# Nanobody variants against a bacterial acylphosphatase

Target, bacterial acylphosphatase: MSTRRTHLQITGRVQGVFYRESARREALRLGLAGWVRNRPDGSVEAVAEGAPDALDAFVAWCRQGPTQAHVQDVRVQEESPQGEPGPFRVEHSS

Starting nanobody, numbered sequentially: ELQLVESGGGLVQAGGSLTVSCAASGFTISKYYMGWSRQAPGKERELVAAIGVIGPTRYADTVKGRFTISRDNAKNTLYLQMNSLKPEDTAMYYCAKLDLEGLSNKWYWGQGTQVTVSG

A model of the two together, with the target as the first chain:
């Protein structure tokens, strides 16, 4: 079973709207490892590792976000897998 | 009352196979991120296998290709099939349930079942 790594930069009204908590729940539902955090510029950054179909579903979810979010853009970059420890987690801002 | 009861541990020769089981009660395992962790003496606990709510699995690199996590929803039971066992796999194996609420990863564990790989 192949493992891929996806790096996401999510812009819009995406902080203070339960985005990180919702992303954690969705990533765990999909069986992904990785993390999500707020950035100082108001964006949300996430990294997810796992099966290709689960990653595609996660990216699609990220473009919608939770109900209170207004997602303007999701920049998606593929990276080499890093062996992210599970489970998917919320990281502190940096 | 939430309970996780592991069984099936024992002594096995290197190269052998063993299946450990986790009978869950007080919740439905298919609705949670579930996993198996292990802890050897003097080492930190390691998550070795996990299964997501909709079924995708993940494995630590140290067990990938040798271990298989699965669940039987009718029996509310989680399994870990361990093949090609090595002495380094000797550890207490714990069934684990992840809390899906909030921002923090909180685990609930059972009492564990000992797996000892000799030779």
């Amino acid at each position: 079973m192949s493992t891929r790594r996806t790096h996401l930069q999510i812009t819009g009204r995406v902080q203070g709207v339960f985005y990180r908590e919702s992303a954690r729940r969705e990533a765990l539902r999909l069986g992904l490892a990785g993390w999500v955090r707020n950035r100082p510029d108001g964006s949300v950054e996430a990294v997810a590792e796992g099966a290709p179909d689960a990653l595609d579903a996660f990216v699609a979810w990220c473009r919608q976000g939770p109900t209170q979010a207004h997602v303007q853009d999701v920049r998606v970059q593929e990276e080499s897998p890093q062996g992210e420890p599970g489970p998917f987690r919320v990281e502190h801002s940096s | 009352e939430l309970q996780l009861v592991e069984s099936g541990g024992g002594l096995v020769q290197a190269g052998g196979s063993l299946t450990v089981s986790c009978a869950a009660s007080g919740f439905t395992i298919s609705k949670y991120y579930m996993g198996w962790s292990r802890q050897a003496p003097g080492k930190e606990r390691e998550l070795v296998a996990a299964i997501g709510v909709i079924g995708p699995t993940r494995y630590a690199d140290t067990v990938k290709g040798r271990f298989t996590i699965s669940r039987d929803n009718a029996k509310n039971t989680l399994y870990l099939q361990m093949n090609s066992l090595k002495p380094e796999d000797t550890a207490m194996y714990y069934c684990a349930k992840l809390d899906l609420e909030g921002l923090s990863n909180k685990w609930y564990w059972g009492q564990g079942t000992q797996v000892t790989v000799s030779g």

Nothing was measured experimentally; all structures and binding effects were computed predictions.

## Step 1: T57R + W107I

The binder's Thr57, in CDR2, grazed target Met1, and its Trp107, in CDR3, rested on target Pro87. The double substitution sharply reduced predicted affinity. No reliable complex was modelled. Losing an aromatic face against proline may have mattered, but the edits were not separated.

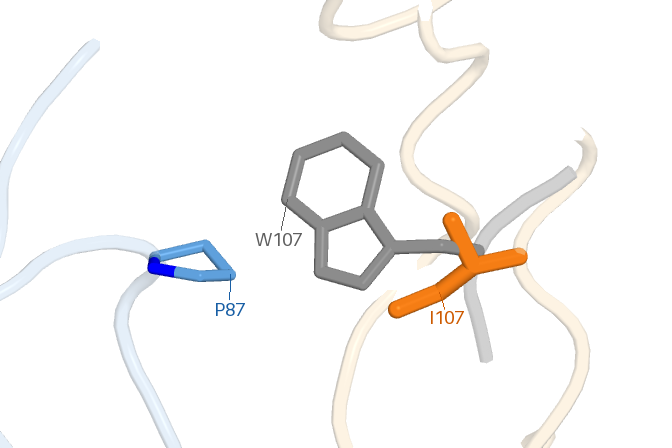
W107I near target Pro87, overlaid on the earlier pose, with the old side chain gray, the new one orange and the target blue. Throughout, dashed lines are the polar contacts of just the one model drawn; the text counts only contacts that most of the models share.

## Step 2: Y33W + L103Y

Binder Tyr33, in CDR1, lay against target Leu28 and Pro87, and CDR3 Leu103 against target Arg20, Glu21 and Val90. With these edits, the modelled hold on the target loosened greatly. The pose was uncertain; either larger ring could have crowded its site.

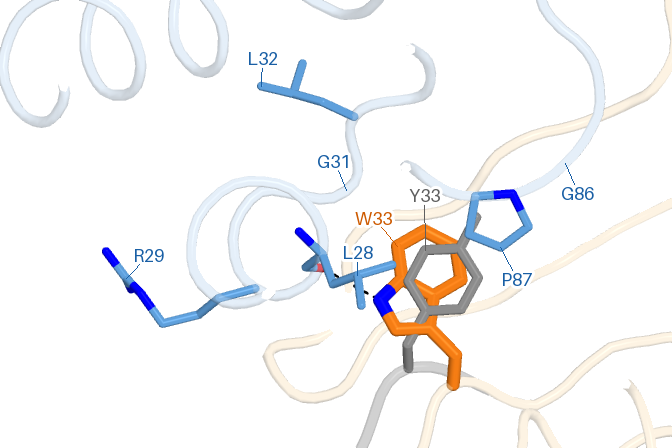
Y33W among target residues including Leu28 and Pro87.

## Step 3: L100V + L103V

In CDR3, Leu100 touched target Leu28 and hydrogen-bonded through its backbone to target Arg24, while Leu103 met target Arg20, Glu21 and Val90. The pair was predicted to be detrimental to binding. No dependable pose emerged, though valine plausibly lacked leucine's reach.

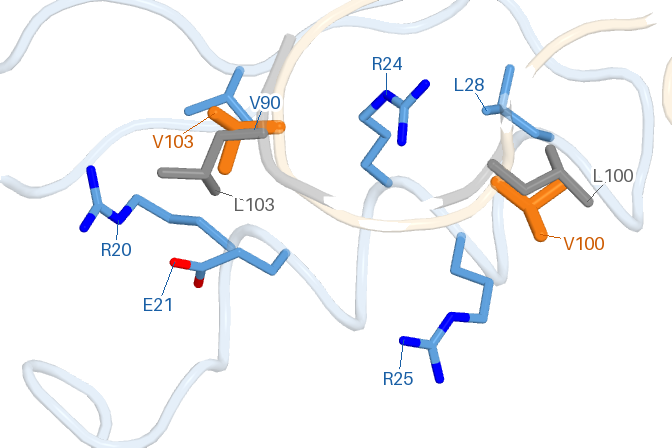
L100V + L103V with target Arg20, Glu21, Arg24, Arg25, Leu28 and Val90.

## Step 4: R58S + L100D

CDR2 Arg58 contacted target Leu32 and Ala33 and hydrogen-bonded to the backbone of target Glu84. Binder Leu100 engaged target Arg24 and Leu28. With both edits applied, binding was expected to be reduced. The new contacts were unresolved. Serine was probably too short to replace arginine, and aspartate would have put a charge beside a nonpolar side chain.

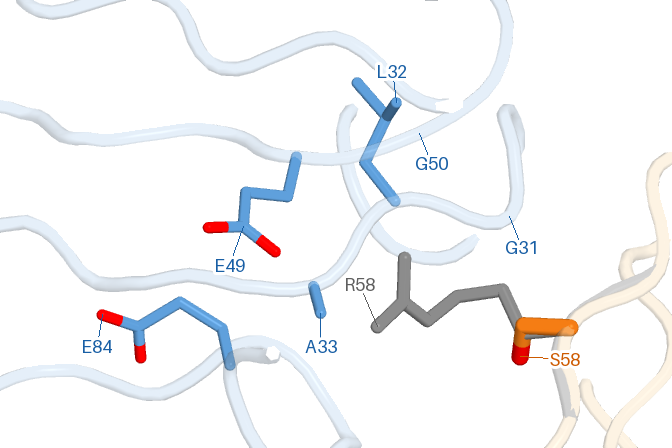
R58S overlaid on the earlier pose, near target Leu32, Ala33 and Glu84.

## Step 5: G52S + I54L

In CDR2, Gly52 skimmed target Leu28, Arg29 and Gly31. Binder Ile54 lay against target Arg29 and Leu30, sharing a backbone hydrogen bond with the former. The prediction was a better binder, and both edits were carried forward.

Binder Leu54 kept the isoleucine's contacts, and Ser52 made only glancing ones. Binder Pro56 shifted from target Leu30 to Gly31, and binder Val53 lost its backbone bond to target Arg29. The loop may have settled more comfortably, but the contacts did not clearly explain the gain.

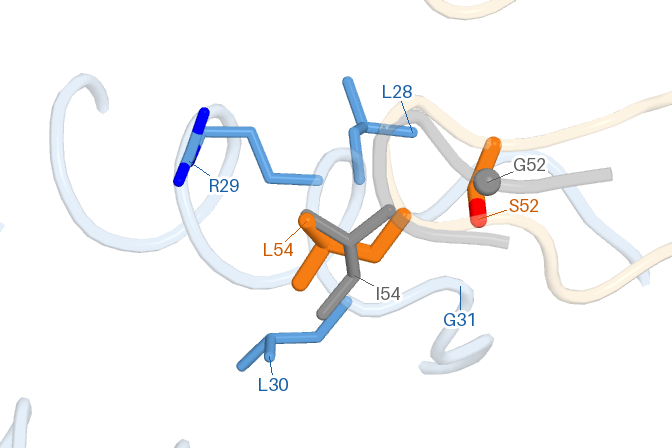
G52S + I54L beside target Leu28 through Gly31.

## Step 6: L54F + R58M

Binder Leu54 met target Arg29 and Leu30, and binder Arg58 bonded to the backbone of target Glu84. Predicted binding trailed far behind that of the best design so far. The variant could not be placed reliably. Methionine could not supply arginine's hydrogen bond, and phenylalanine may have been too bulky.

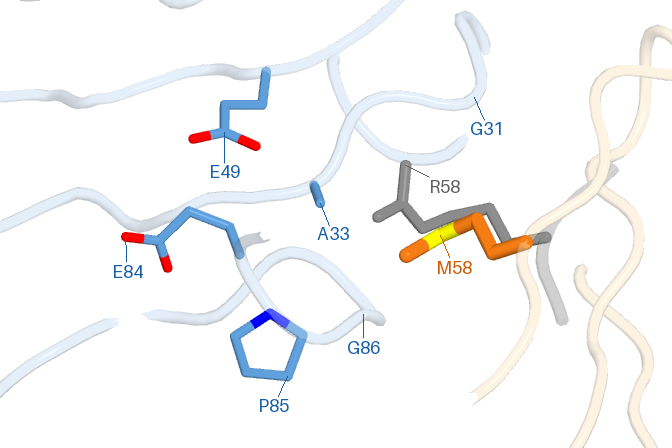
R58M with target residues including Ala33, Glu49 and Glu84.

## Step 7: L54I + G102Y

Binder Leu54 sat on target Arg29 and Leu30, while the backbone of CDR3 Gly102 bonded to target Arg24. These substitutions greatly lowered computed affinity and left no trustworthy pose. Since the starting design had accommodated Ile54, the likelier cause was a large ring replacing glycine in the loop.

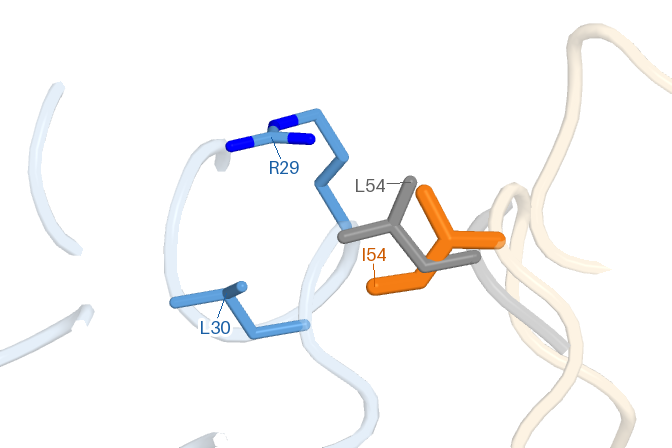
L54I beside target Arg29 and Leu30.

## Step 8: D99E + S104G

CDR3 Asp99 and Ser104 both made backbone hydrogen bonds to target Arg24. With this pair, the binder's predicted grip slackened markedly. Both bonds survived, but binder Leu100 lost contact with target Leu28. The original side chains may have helped shape the loop.

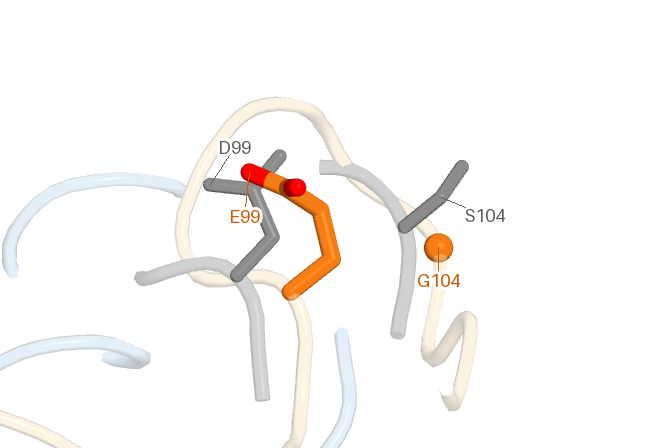
D99E + S104G, with no target residue close enough to be drawn.

## Step 9: V53I + S104P

CDR2 Val53 leaned on target Arg29, and the backbone of binder Ser104 bonded to target Arg24. The edits were predicted to be highly detrimental. The binding mode was uncertain. Proline restricts the backbone and may have distorted CDR3, although a cost from isoleucine could not be excluded.

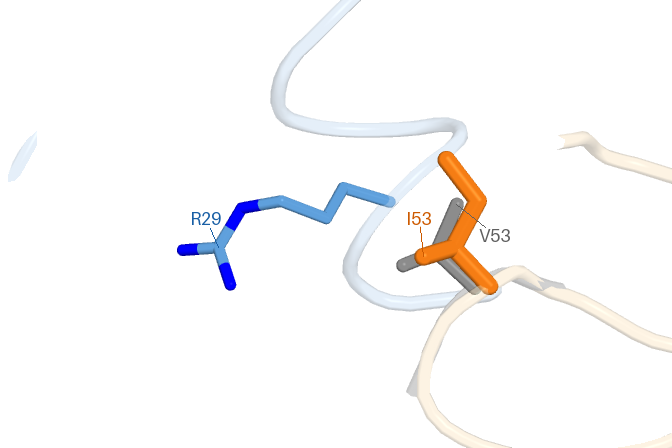
V53I beside target Arg29.

## Step 10: Y33F + S104N

Binder Tyr33 covered target Leu28 and Pro87, and binder Ser104 had its backbone bond to target Arg24. With these edits applied, modelled binding was much reduced.

Binder Phe33 kept the ring contacts, but Asn104 only brushed target Arg24. Binder Pro56 and Leu100 also lost their packing against target Gly31 and Leu28, respectively. A disturbed CDR3 seemed plausible, though the missing tyrosine hydroxyl might also have counted.

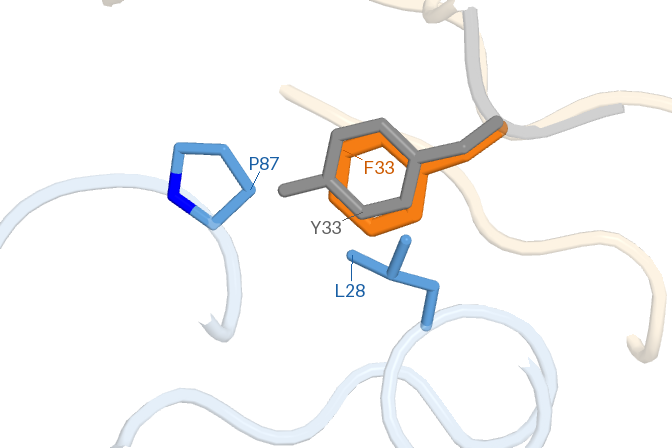
Y33F with target Leu28 and Pro87.

## Step 11: L98F + N105S

CDR3 Leu98 touched target Leu28 and Pro87. Binder Asn105 also met that proline, and hydrogen-bonded to target Arg24 and the backbone of target Phe88. This variant was computed to be a much worse binder, with no credible pose. Serine probably could not span both hydrogen-bond partners, and phenylalanine may have overfilled the leucine's space.

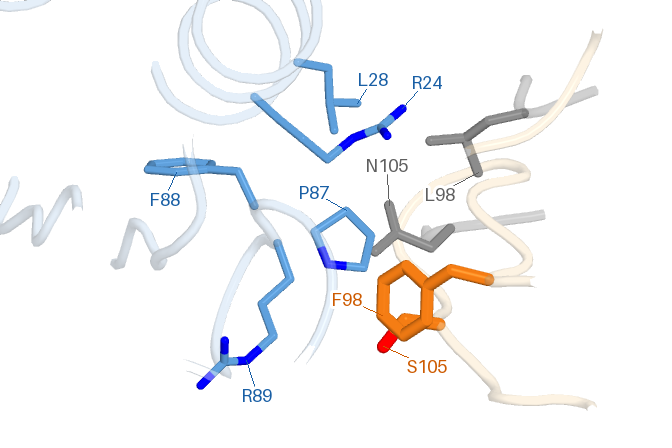
L98F + N105S with target Arg24, Leu28 and Pro87 through Arg89.

## Step 12: Y33W + N105Y

Binder Tyr33 rested on target Leu28 and Pro87, and binder Asn105 bridged target Arg24 and Phe88. Expected binding fell far short of that of the best design so far. Contacts could not be assigned. Both edits added bulk, and tyrosine was unlikely to reproduce the compact amide's hydrogen bonds.

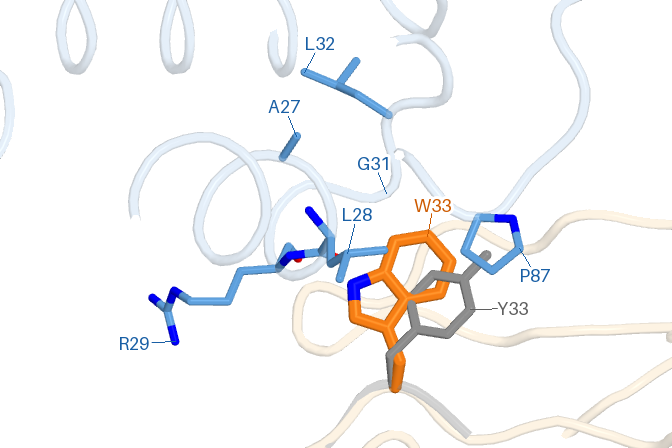
Y33W overlaid on the earlier pose, near target Leu28 and Pro87.

## Step 13: Y33T + P56G

Binder Tyr33 contacted target Leu28 and Pro87, and CDR2 Pro56 contacted target Gly31. The substitutions cut predicted affinity steeply, and the model gave no firm placement. Threonine offered less packing surface, while glycine may have made CDR2 too flexible.

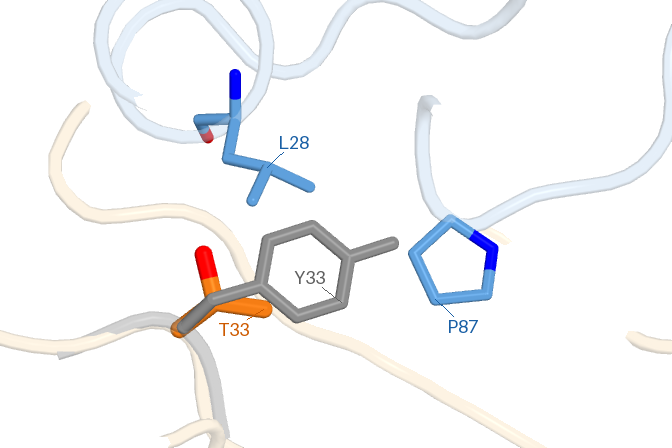
Y33T overlaid on the earlier pose, with target Leu28 and Pro87.

## Step 14: V53D + P56V

Binder Val53 lay against target Arg29, and binder Pro56 against target Gly31. With these edits, the modelled hold tightened greatly, and both were carried forward.

Binder Asp53 kept the packing and added a salt bridge to target Arg29, while binder Val56 settled on target Leu30. Binder Ser52 now packed against target Arg29 and hydrogen-bonded to its backbone, and binder Leu100 gained packing with target Arg24. In exchange, binder Leu54 and Asp99 lost their backbone bonds, and Leu54 left target Leu30. Charge pairing and a reseated CDR2 probably outweighed those losses, though neither edit was tested alone.

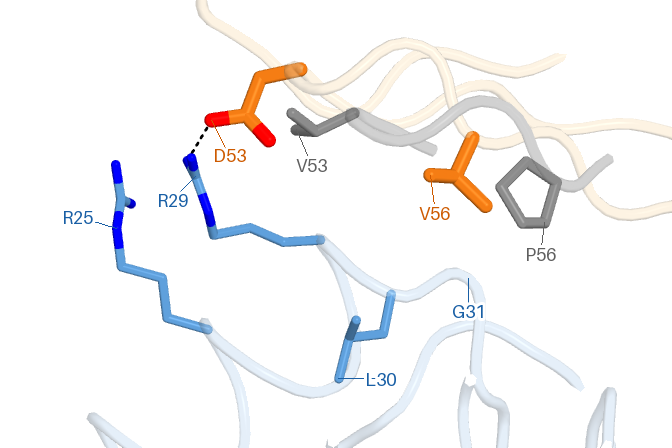
V53D + P56V with target Arg25, Arg29, Leu30 and Gly31.

## Step 15: L100M + G102N

Binder Leu100 packed against target Arg24 and Leu28, and the backbone of binder Gly102 bonded to that arginine. The pair was predicted to harm binding severely.

Both new residues made backbone bonds to target Arg24, and Met100 touched target Arg25 and Leu28. Binder Asp99 and Asn105 gained contacts, but binder Leu103 and Ser104 lost their bonds to target Arg24, and Leu103 left target Arg20. The rearrangement may have traded away more valuable interactions than it added.

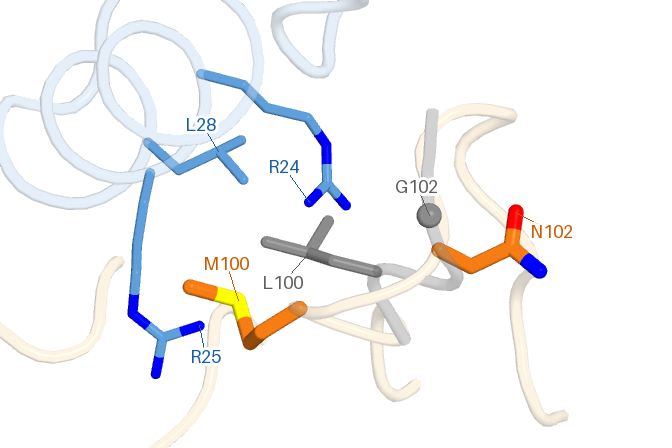
L100M + G102N with target Arg24, Arg25 and Leu28.

## Step 16: L103Q + N105W

Binder Leu103 touched target Arg20, Glu21 and Val90, with a backbone bond to target Arg24. Binder Asn105 bonded to target Arg24 and Phe88 and lay against target Arg89. With both replaced, binding was expected to drop substantially. No convincing complex formed in the model. Glutamine may have been too polar for the packing site, and tryptophan too large for the hydrogen-bonding one.

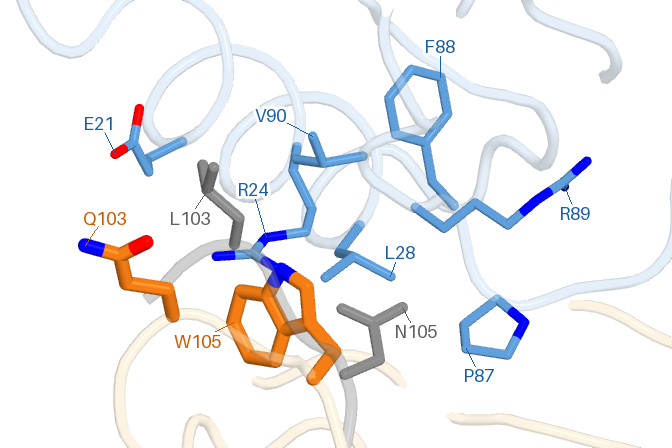
L103Q + N105W overlaid on the earlier pose, near target Glu21, Arg24, Phe88 and Val90.

## Step 17: D53V + L100V

Binder Asp53 paired with target Arg29, and binder Leu100 rested on target Arg24 and Leu28. The prediction was a worse binder.

Binder Val53 only grazed target Arg29, and Val100 no longer reached target Leu28. Binder Ser52 also lost its packing against target Arg29, although binder Leu54 regained target Leu30. The missing salt bridge and the shorter side chain at 100 were both plausible costs.

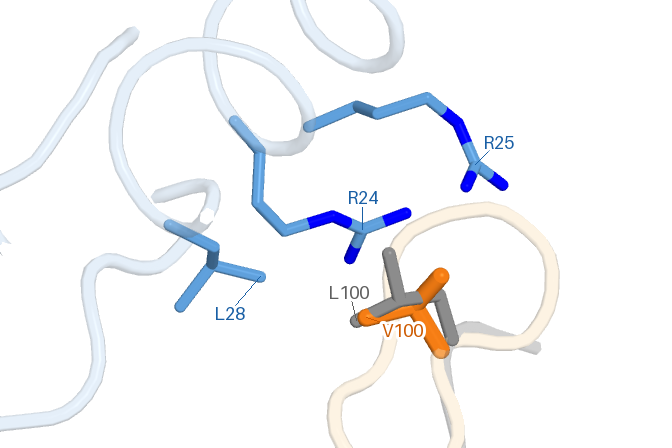
L100V with target Arg24, Arg25 and Leu28.

## Step 18: Y33F + S52W

Binder Tyr33 met target Leu28 and Pro87, while binder Ser52 nestled against target Arg29 and bonded to its backbone. Computed binding lagged far behind that of the best design so far. The pose was unreliable; tryptophan probably could not fit where serine had, and the tyrosine hydroxyl may again have been missed.

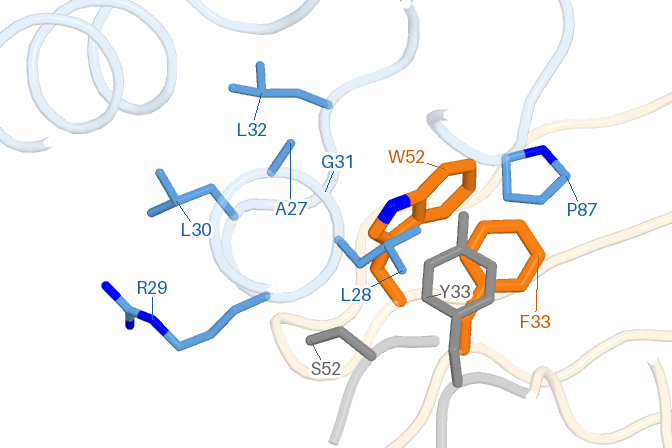
Y33F + S52W with target Ala27 through Leu32 and Pro87.

## The final design and what the predictions favored

The best design overall came from step 14. It carried G52S + V53D + I54L + P56V, had a confidently modelled interface and was predicted to bind far better than the start.

Final sequence: ELQLVESGGGLVQAGGSLTVSCAASGFTISKYYMGWSRQAPGKERELVAAISDLGVTRYADTVKGRFTISRDNAKNTLYLQMNSLKPEDTAMYYCAKLDLEGLSNKWYWGQGTQVTVSG

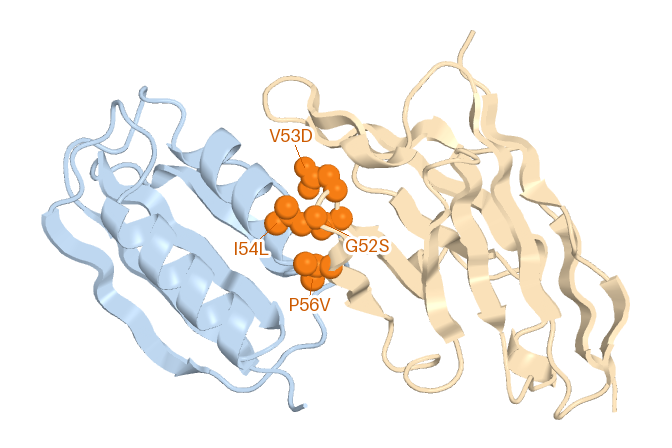
The final complex, with the target pale blue, the binder pale orange and side chains that differ from the start as orange spheres.

In CDR2, the predictions favored a small hydrogen-bonding residue at 52 and an acid at 53, both facing target Arg29. Aliphatic side chains at 54 and 56 covered target Arg29 and Leu30, and arginine at 58 reached the backbone of target Glu84.

Elsewhere, they favored keeping the binder's Tyr33, Leu98, Leu100 and Trp107 around the nonpolar patch formed by target Leu28 and Pro87, and its Leu103 against target Arg20, Glu21 and Val90. Target Arg24 was best served by hydrogen bonds from the backbone of binder Gly102, Leu103 and Ser104, and from binder Asn105, which also bonded to the backbone of target Phe88.

The predictions disfavored variants with large rings at binder positions 52, 102 or 105, shorter or more polar replacements for the CDR3 leucines, or any tested replacement of binder Tyr33 or Ser104. Because every step paired two edits, these preferences at single positions remained inferences.